# A nanobody against a BadM/Rrf2 family transcriptional regulator

The nanobody covered a mostly helical surface of its target, a bacterial transcriptional regulator of the BadM/Rrf2 family. One part of that surface mixed leucines and alanines with long polar side chains, while another was rich in aspartate and ran out into a loop. All structures and binding effects described here were predicted by computation, and none was measured at the bench.

Target sequence: MPLYGASVEYALHTLLNLALAPPGTAPSARDLADFQRLPVPFIQKLLTQLEKAGLVTGAEGIRGGWRMARAANAITVLDVADAAKGDDALFKCRNIRARCALWDDASPPQAAVSGVCSIHAVMLSAEAAMRQELAAHTLADIVDRVTDKSSAAFPTVAANWFDNRSANRRGGVFTGDNRD

Starting nanobody: EVQLVESGGGLVQPGGSLRLSCAASGFLVSGYAMAWFRQAPGKEREGVSGIRGYNGSTYYADSVKGRFTISSDNAKNTVYLQMNSLRPEDTAVYYCARIPGGALDILDPRDAKYWGKGTLVTVSS

Here is the predicted structure of the unmutated complex.
Amino acid sequence: MPLYGASVEYALHTLLNLALAPPGTAPSARDLADFQRLPVPFIQKLLTQLEKAGLVTGAEGIRGGWRMARAANAITVLDVADAAKGDDALFKCRNIRARCALWDDASPPQAAVSGVCSIHAVMLSAEAAMRQELAAHTLADIVDRVTDKSSAAFPTVAANWFDNRSANRRGGVFTGDNRD
Amino acid sequence: EVQLVESGGGLVQPGGSLRLSCAASGFLVSGYAMAWFRQAPGKEREGVSGIRGYNGSTYYADSVKGRFTISSDNAKNTVYLQMNSLRPEDTAVYYCARIPGGALDILDPRDAKYWGKGTLVTVSS
């Protein structure tokens, strides 16, 4: 079981897509879901979590869509992870000292279970180190990496894809066979 | 389990100083954002100062800027608020809170999930 659920990865991809989309296109939840090949309800929930955290802003109405609420260099990977996962602990104490065979399900001595056990202390230190690493990287760092590594085609093709979806949304109902 | 325990409140004369402590357990302050809030009688809870432990950034409300200093001691897993040049208007119950990493305004009390029980600061002649 991964320490972070799939929603963190999809949130990063959603924000990357918003950063690559041409200004003014304001991709809809359907556009973002279709690009990633994910269910629309899943992307809707994710966008709501990101909006609550102040990372994206939605617009209402027939021309509605989503855009980033902060510049890409002001969004850390940690910001995204916390928004998508919530503030729950990455590691939970199993309370083994209190439940182990030494006590036969009787009440353990308080000295044996006081404070944070040494194993849990290591796990808390690992959590803090992981959070510091995620905070050291911004969405802009990811955008730069994608732009530098990919052929000039991928960012342009992605931008055109969202631009075409935005144009079709403004134009109303599809009436032809261009929906393949 | 996350716990936050404040201490260091008390009665002090105007112009005096106090240092508040927030001892954290269940997580390391070096990986999280922490903030101090205060609530005077009949008023809403307001942000005072915050620190993002994972990058060291600090934040202050305009009303306390230059008088209060937030810091942390990672070895003691404790956040401090040094309050200097205290005024009667600083009289309040002071609360320590942990703030989610995605919060836009670390001093917005609506974003906090975990709170301490508070420590009373009274500034009176």
């Amino acid at each position: 079981m991964p320490l972070y659920g799939a929603s963190v990865e999809y949130a990063l991809h959603t924000l990357l897509n918003l950063a690559l989309a041409p200004p003014g296109t304001a991709p809809s939840a359907r556009d973002l879901a279709d690009f990633q090949r994910l269910p629309v309800p899943f992307i809707q929930k994710l966008l709501t979590q990101l909006e609550k955290a102040g990372l994206v802003t939605g617009a209402e109405g027939i021309r509605g869509g989503w855009r980033m609420a902060r510049a890409a260099n002001a969004i850390t990977v940690l910001d995204v992870a916390d928004a998508a996962k919530g503030d729950d602990a990455l590691f939970k104490c199993r309370n083994i000292r209190a439940r182990c065979a030494l006590w036969d399900d009787a009440s353990p001595p308080q000295a044996a279970v006081s404070g944070v056990c040494s194993i849990h202390a290591v796990m808390l230190s690992a959590e803090a180190a992981m959070r510091q690493e995620l905070a050291a990287h911004t969405l802009a760092d990811i955008v730069d990496r994608v732009t530098d590594k990919s052929s000039a085609a991928f960012p342009t093709v992605a931008a055109n894809w969202f631009d075409n979806r935005s144009a079709n949304r403004r134009g109303g109902v599809f009436t032809g066979d261009n929906r393949d | 389990e996350v716990q936050l325990v404040e201490s260091g409140g008390g009665l002090v004369q105007p112009g005096g100083s106090l240092r508040l402590s927030c001892a954290a357990s269940g997580f390391l302050v070096s990986g999280y954002a922490m903030a101090w809030f205060r609530q005077a009688p009949g008023k809403e809870r307001e942000g005072v100062s915050g620190i993002r432990g994972y990058n060291g950034s600090t934040y202050y409300a305009d009303s306390v800027k230059g008088r209060f200093t937030i810091s942390s001691d990672n070895a003691k897993n404790t956040v401090y608020l040094q309050m200097n040049s205290l005024r009667p208007e600083d009289t309040a119950v002071y609360y320590c809170a942990r703030i989610p990493g995605g919060a836009l305004d670390i001093l917005d009390p609506r974003d906090a999930k975990y709170w301490g029980k508070g420590t009373l600061v009274t500034v009176s002649s």

Residues are numbered sequentially along each chain, without an antibody numbering scheme.

In the starting model, the binder's CDR1 loop lay along the target helix from Leu124 to Gln132, and Tyr54 of CDR2 rested against target Leu78, Gln132 and Ala135. CDR3 reached target Arg70, Asp82, Asp87 and Asp88. Each round mutated the best design so far, called the template, and was judged against it.

## CDR1 and the flanking loops

Round 1 combined G31A/G102A and gave a predicted loss. Both binder glycines had made backbone hydrogen bonds, Gly31 of CDR1 to target Arg131 and Gly102 of CDR3 to target Arg70. The variant could not be placed reliably on the target. An added methyl group may have crowded a close approach or changed a loop's shape, but neither mutation was isolated.

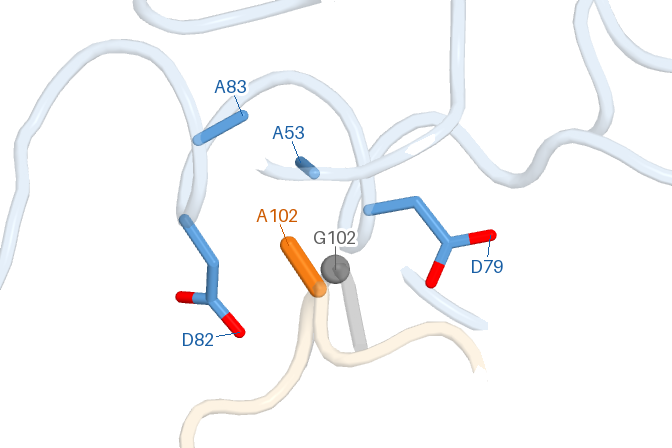
G102A beside target Ala53, Asp79, Asp82 and Ala83, with the old side chain in gray, the new one in orange and target residues in blue. In every panel, a dashed line is a polar contact in that particular model; the text goes by what most predictions agree on, which may be fewer bonds.

In round 2, G26P/G31A in CDR1 also produced a predicted loss. Binder Gly26 had only grazed target Leu124, and no dependable pose emerged to show what replaced that contact or the Gly31 hydrogen bond. The recurrence of G31A suggested that position 31 needed glycine's small size or flexibility, although proline could have distorted the loop by itself.

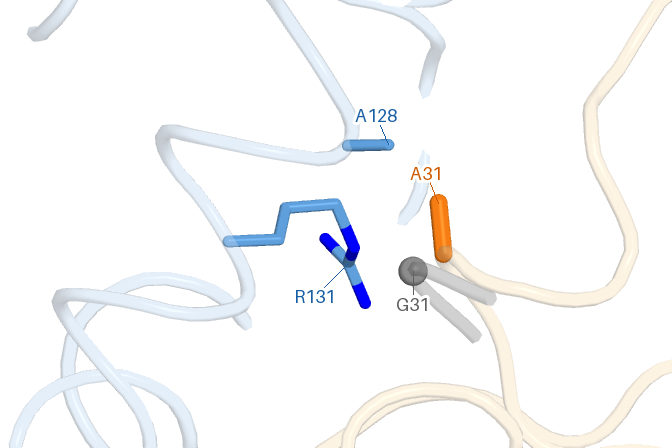
G31A shown with target Ala128 and Arg131.

F27M/Y114N, in round 3, came out as a predicted loss. The binder's Phe27 in CDR1 and Tyr114 in CDR3 had made only marginal contact with target Leu124 and Asp87, respectively, yet the variant's placement became uncertain. The contacts did not explain this result.

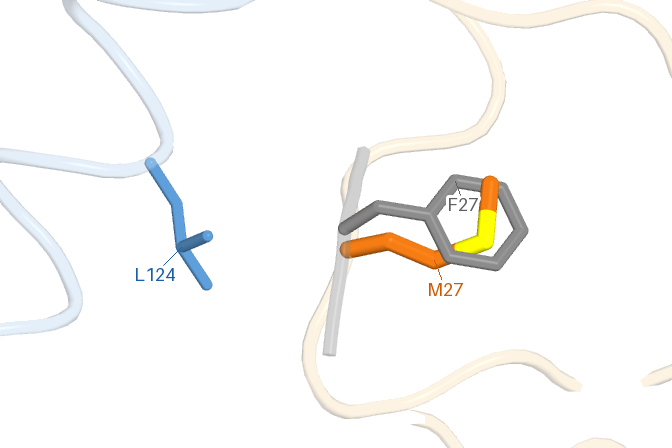
F27M next to target Leu124.

Round 4 tested Y32L alone, and a loss was predicted. In CDR1, Tyr32 had hydrogen-bonded to target Glu127 and lain against both Glu127 and Arg131. With leucine, no convincing complex was found. A flat ring can cover the carbon stems of long charged residues, and a shorter, branched side chain probably did that less well.

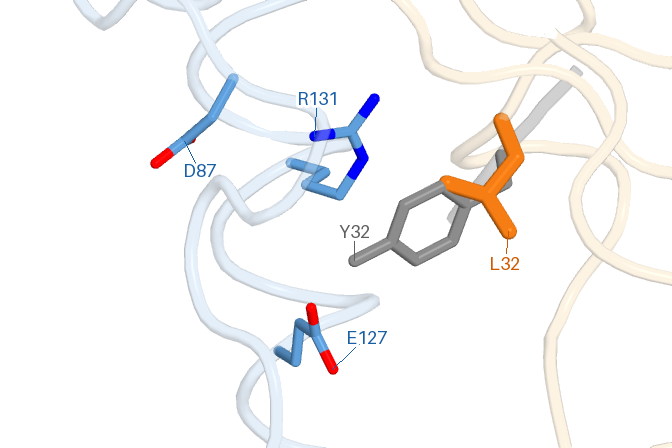
Y32L among target Asp87, Glu127 and Arg131.

Y54W/G101H brought a predicted loss in round 5, leaving the starting design as the template. Binder Tyr54 had fitted against target Leu78, Gln132 and Ala135, while the backbone of CDR3 Gly101 had bonded to target Asp82. Both mutations added bulk close to the target, so crowding at either site could account for the lack of a reliable pose.

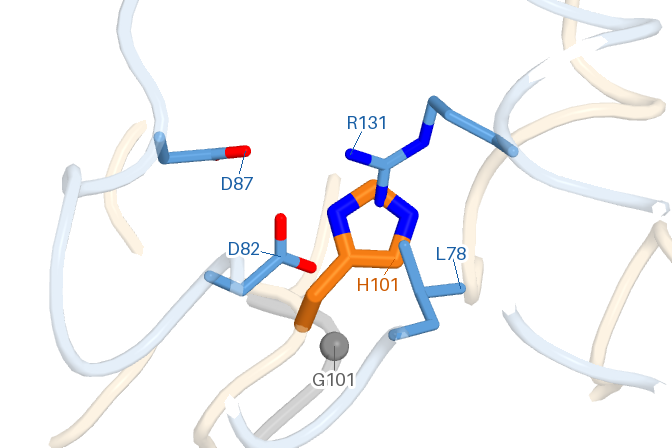
G101H, with the variant overlaid on the earlier design's pose, near target Leu78, Asp82, Asp87 and Arg131.

## CDR1 beside target Glu127 and Arg131

Round 6 introduced F27Y/Y32F for a predicted gain, and this design became the template. Binder Tyr27 brushed target Glu127 as well as Leu124. Binder Phe32 gave up the hydrogen bond to Glu127 but stayed against that residue and Arg131. The hydroxyl at position 32 therefore appeared dispensable in this setting, though these modest contact changes did not reveal which mutation supplied the gain.

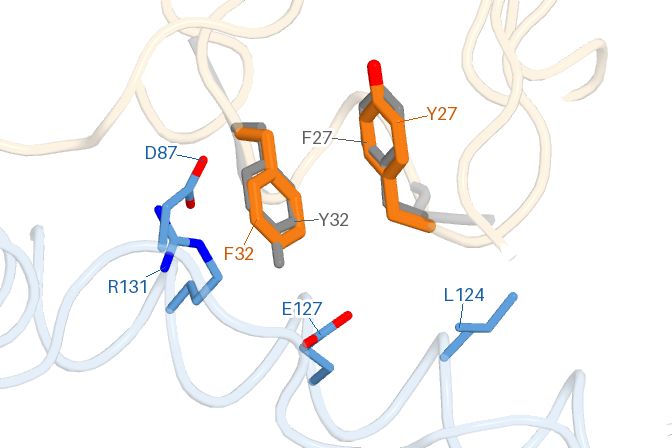
Y32F and F27Y with target Asp87, Leu124, Glu127 and Arg131.

With G31F/F32Q in round 7, the predicted loss was large. The template had held target Arg131 through the backbone of Gly31 and the ring of Phe32, and the variant had no trustworthy binding mode. Putting a ring in place of the glycine while swapping the neighboring ring for a flexible amide plausibly spoiled the fit of CDR1 to the helix.

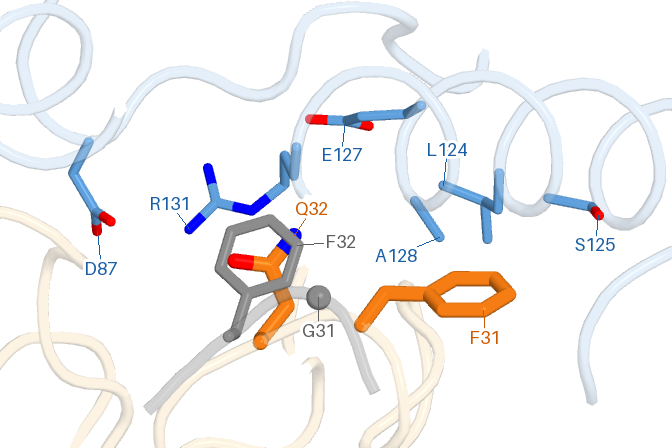
G31F and F32Q with target Asp87, Leu124, Ser125, Glu127, Ala128 and Arg131.

## CDR3 and the aspartate-rich surface

G102F, the sole mutation of round 8, yielded a predicted gain and was carried forward. Binder Gly102 had offered just a backbone hydrogen bond to target Arg70. Phe102 kept it and laid its ring against target Ala53, Asp79, Asp82 and Ala83. The small alanines likely left a shallow nonpolar patch between the acidic side chains, which a ring could cover.

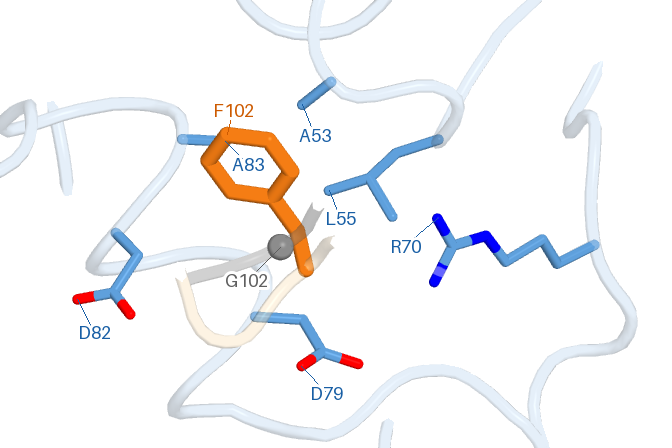
G102F surrounded by target Ala53, Leu55, Arg70, Asp79, Asp82 and Ala83.

Round 9 changed the same position with F102A, at a predicted loss. Binder Ala102 still touched target Asp82 and Ala83, but it no longer reached Ala53 or Asp79 or bonded to Arg70. The effect spread along CDR3: Leu104 came away from target Arg70, and the Gly101 backbone switched from target Asp82 to Asp87. Phe102, which stayed in the template, seemed to position the loop as well as cover surface.

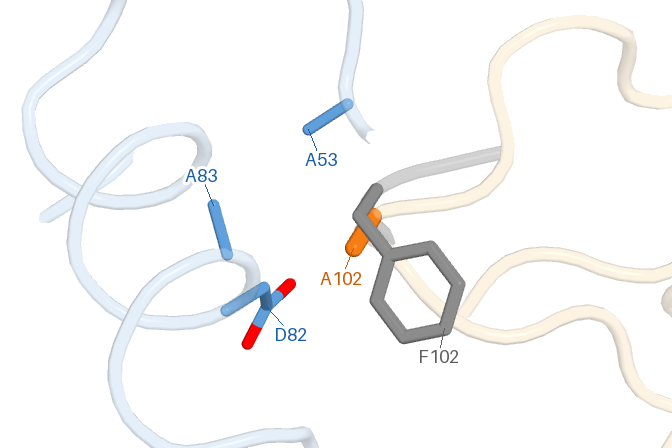
F102A, with the old binder overlaid on the new pose, beside target Ala53, Asp82 and Ala83.

In round 10, F32I/Y114E led to a large predicted loss. Binder Phe32 had rested on target Glu127 and Arg131, and binder Tyr114 had lightly touched target Asp87, but the variant could not be located with confidence. Isoleucine may have been a poor substitute for a ring, as leucine had been, and glutamate may have been repelled by Asp87. Their shares could not be separated.

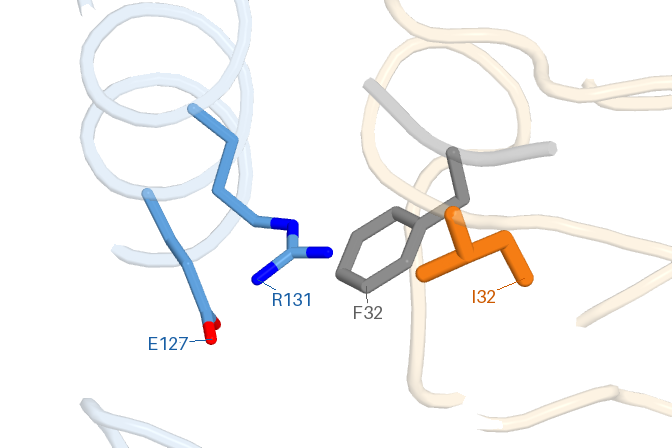
F32I beside target Glu127 and Arg131.

Round 11 paired G101S/Y114R, and its predicted gain made it the new template. Binder Ser101 retained the backbone hydrogen bond to target Asp82 and nestled against Leu78. Its hydroxyl also bonded to the target backbone at Leu78 and Asp79 and to the side chains of Asp79 and Asp82. At the far end of CDR3, Arg114 turned a glancing contact with target Asp87 into close packing, a salt bridge and a hydrogen bond to that residue's backbone. A small hydrogen-bond donor and a positive charge both suited this acidic surface, so either could have contributed.

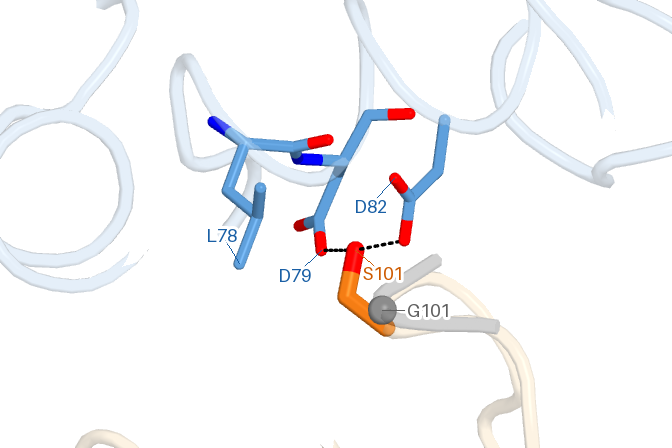
G101S with target Leu78, Asp79 and Asp82.

## Binder position 101 and the surrounding contacts

For Y27F/S101M in round 12, a large loss was predicted. The nanobody adopted a different pose, in which neither Phe27 nor Met101 held a consistent contact with the target. The serine's hydrogen bonds were gone, as was the light touch of Tyr27 on target Leu124 and Glu127. Because Phe27 had been compatible with the original pose, the long, nonpolar methionine was the likelier cause.

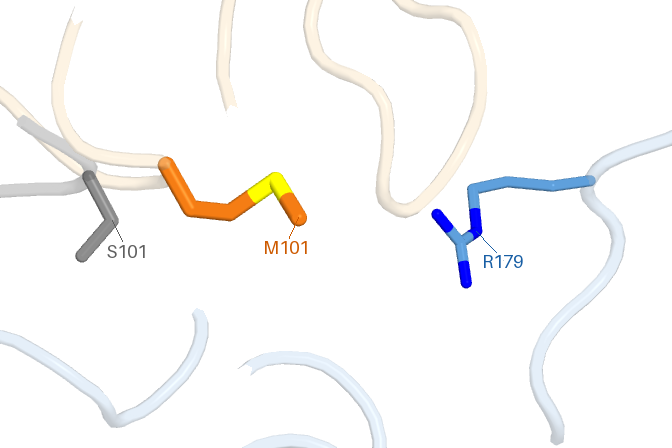
S101M, with the old binder overlaid on the new pose, near target Arg179.

S30K/R114Y left predicted binding essentially unchanged in round 13, and the template was kept. In CDR1, Lys30 preserved the backbone hydrogen bond that serine had made to target Gln132 and added contact with Ala128. Binder Tyr114 lay against target Asp87 without arginine's salt bridge or hydrogen bond. Either the mutations offset each other or neither mattered much, and the second reading would point to Ser101 as the main contributor in round 11.

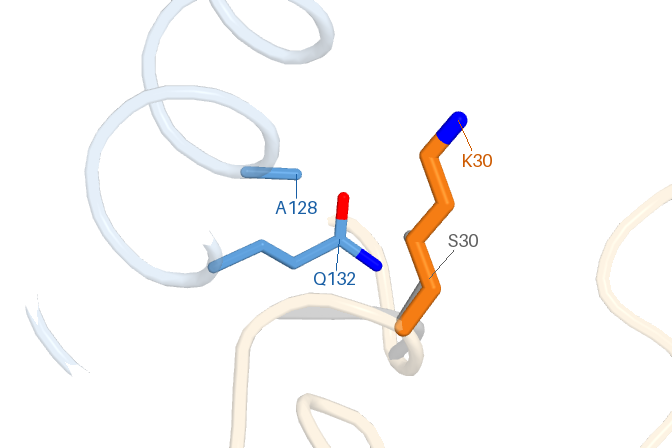
S30K alongside target Ala128 and Gln132.

Round 14 tried Y54F/S101I and returned a large predicted loss. No credible pose remained for comparing contacts. Binder Phe54 retained the kind of ring that had met target Leu78, Gln132 and Ala135, whereas Ile101 put a branched hydrocarbon where serine had bonded to target Asp79 and Asp82. That looked like the harsher change, although a role for the Tyr54 hydroxyl was not excluded.

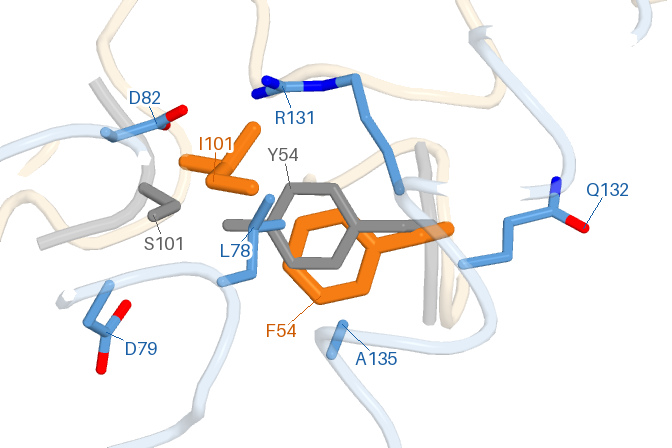
S101I and Y54F, with the variant overlaid on the earlier design's pose, among target Leu78, Asp79, Asp82, Arg131, Gln132 and Ala135.

F32M/S101T, in round 15, likewise ended in a large predicted loss. The variant had no well-defined position on the target. Methionine removed the binder's ring from target Glu127 and Arg131, while threonine kept a hydroxyl at position 101 but added a methyl group. The space by target Leu78, Asp79 and Asp82 may have been too tight for that branch, or the missing ring may have been enough to explain the loss.

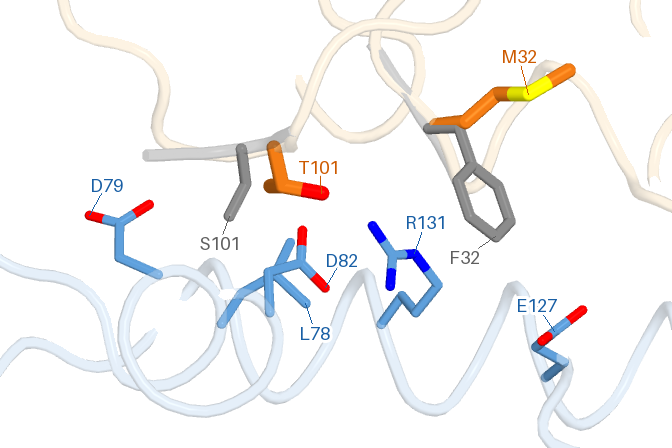
S101T and F32M, with the variant overlaid on the earlier design's pose, among target Leu78, Asp79, Asp82, Glu127 and Arg131.

## The interface as a whole

The best design was the template from round 11. It carried F27Y/Y32F/G101S/G102F/Y114R and showed a large predicted gain over the start, with a confidently modelled interface.

Final nanobody: EVQLVESGGGLVQPGGSLRLSCAASGYLVSGFAMAWFRQAPGKEREGVSGIRGYNGSTYYADSVKGRFTISSDNAKNTVYLQMNSLRPEDTAVYYCARIPSFALDILDPRDAKRWGKGTLVTVSS

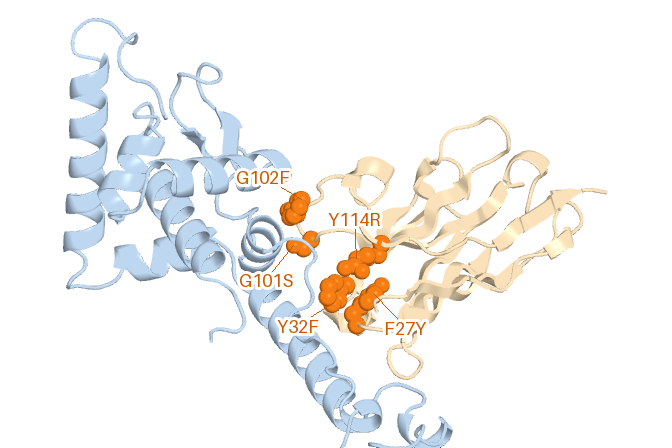
The whole final complex, with the target in pale blue, the binder in pale orange and the side chains that differ from the start as orange spheres.

Along the target helix from Leu124 to Ala135, the predictions favored an aromatic ring at binder position 32, lying against target Glu127 and Arg131. Every design with a nonaromatic residue there lost ground, though only leucine was tested alone. They also favored keeping binder Gly31 and Tyr54, on the weaker evidence of paired mutations. Binder Leu28 covered target Leu124, Ser125 and Ala128, but it was never varied.

On the aspartate-rich surface, the predictions favored a small hydrogen-bond donor beside a large ring: binder Ser101 against target Leu78, Asp79 and Asp82, and binder Phe102 over target Ala53 and Ala83. Phe102 had the most direct support, having outperformed both glycine and alanine in single mutations. The binder's Arg98, Lys113 and Arg114 gathered positive charge around target Asp87, although tyrosine also served at position 114.

The changes to avoid, as far as these predictions went, were removing the ring at binder position 32 or 102 and, less certainly, adding a side chain at 31, going larger than serine at 101, or placing glutamate or asparagine at 114.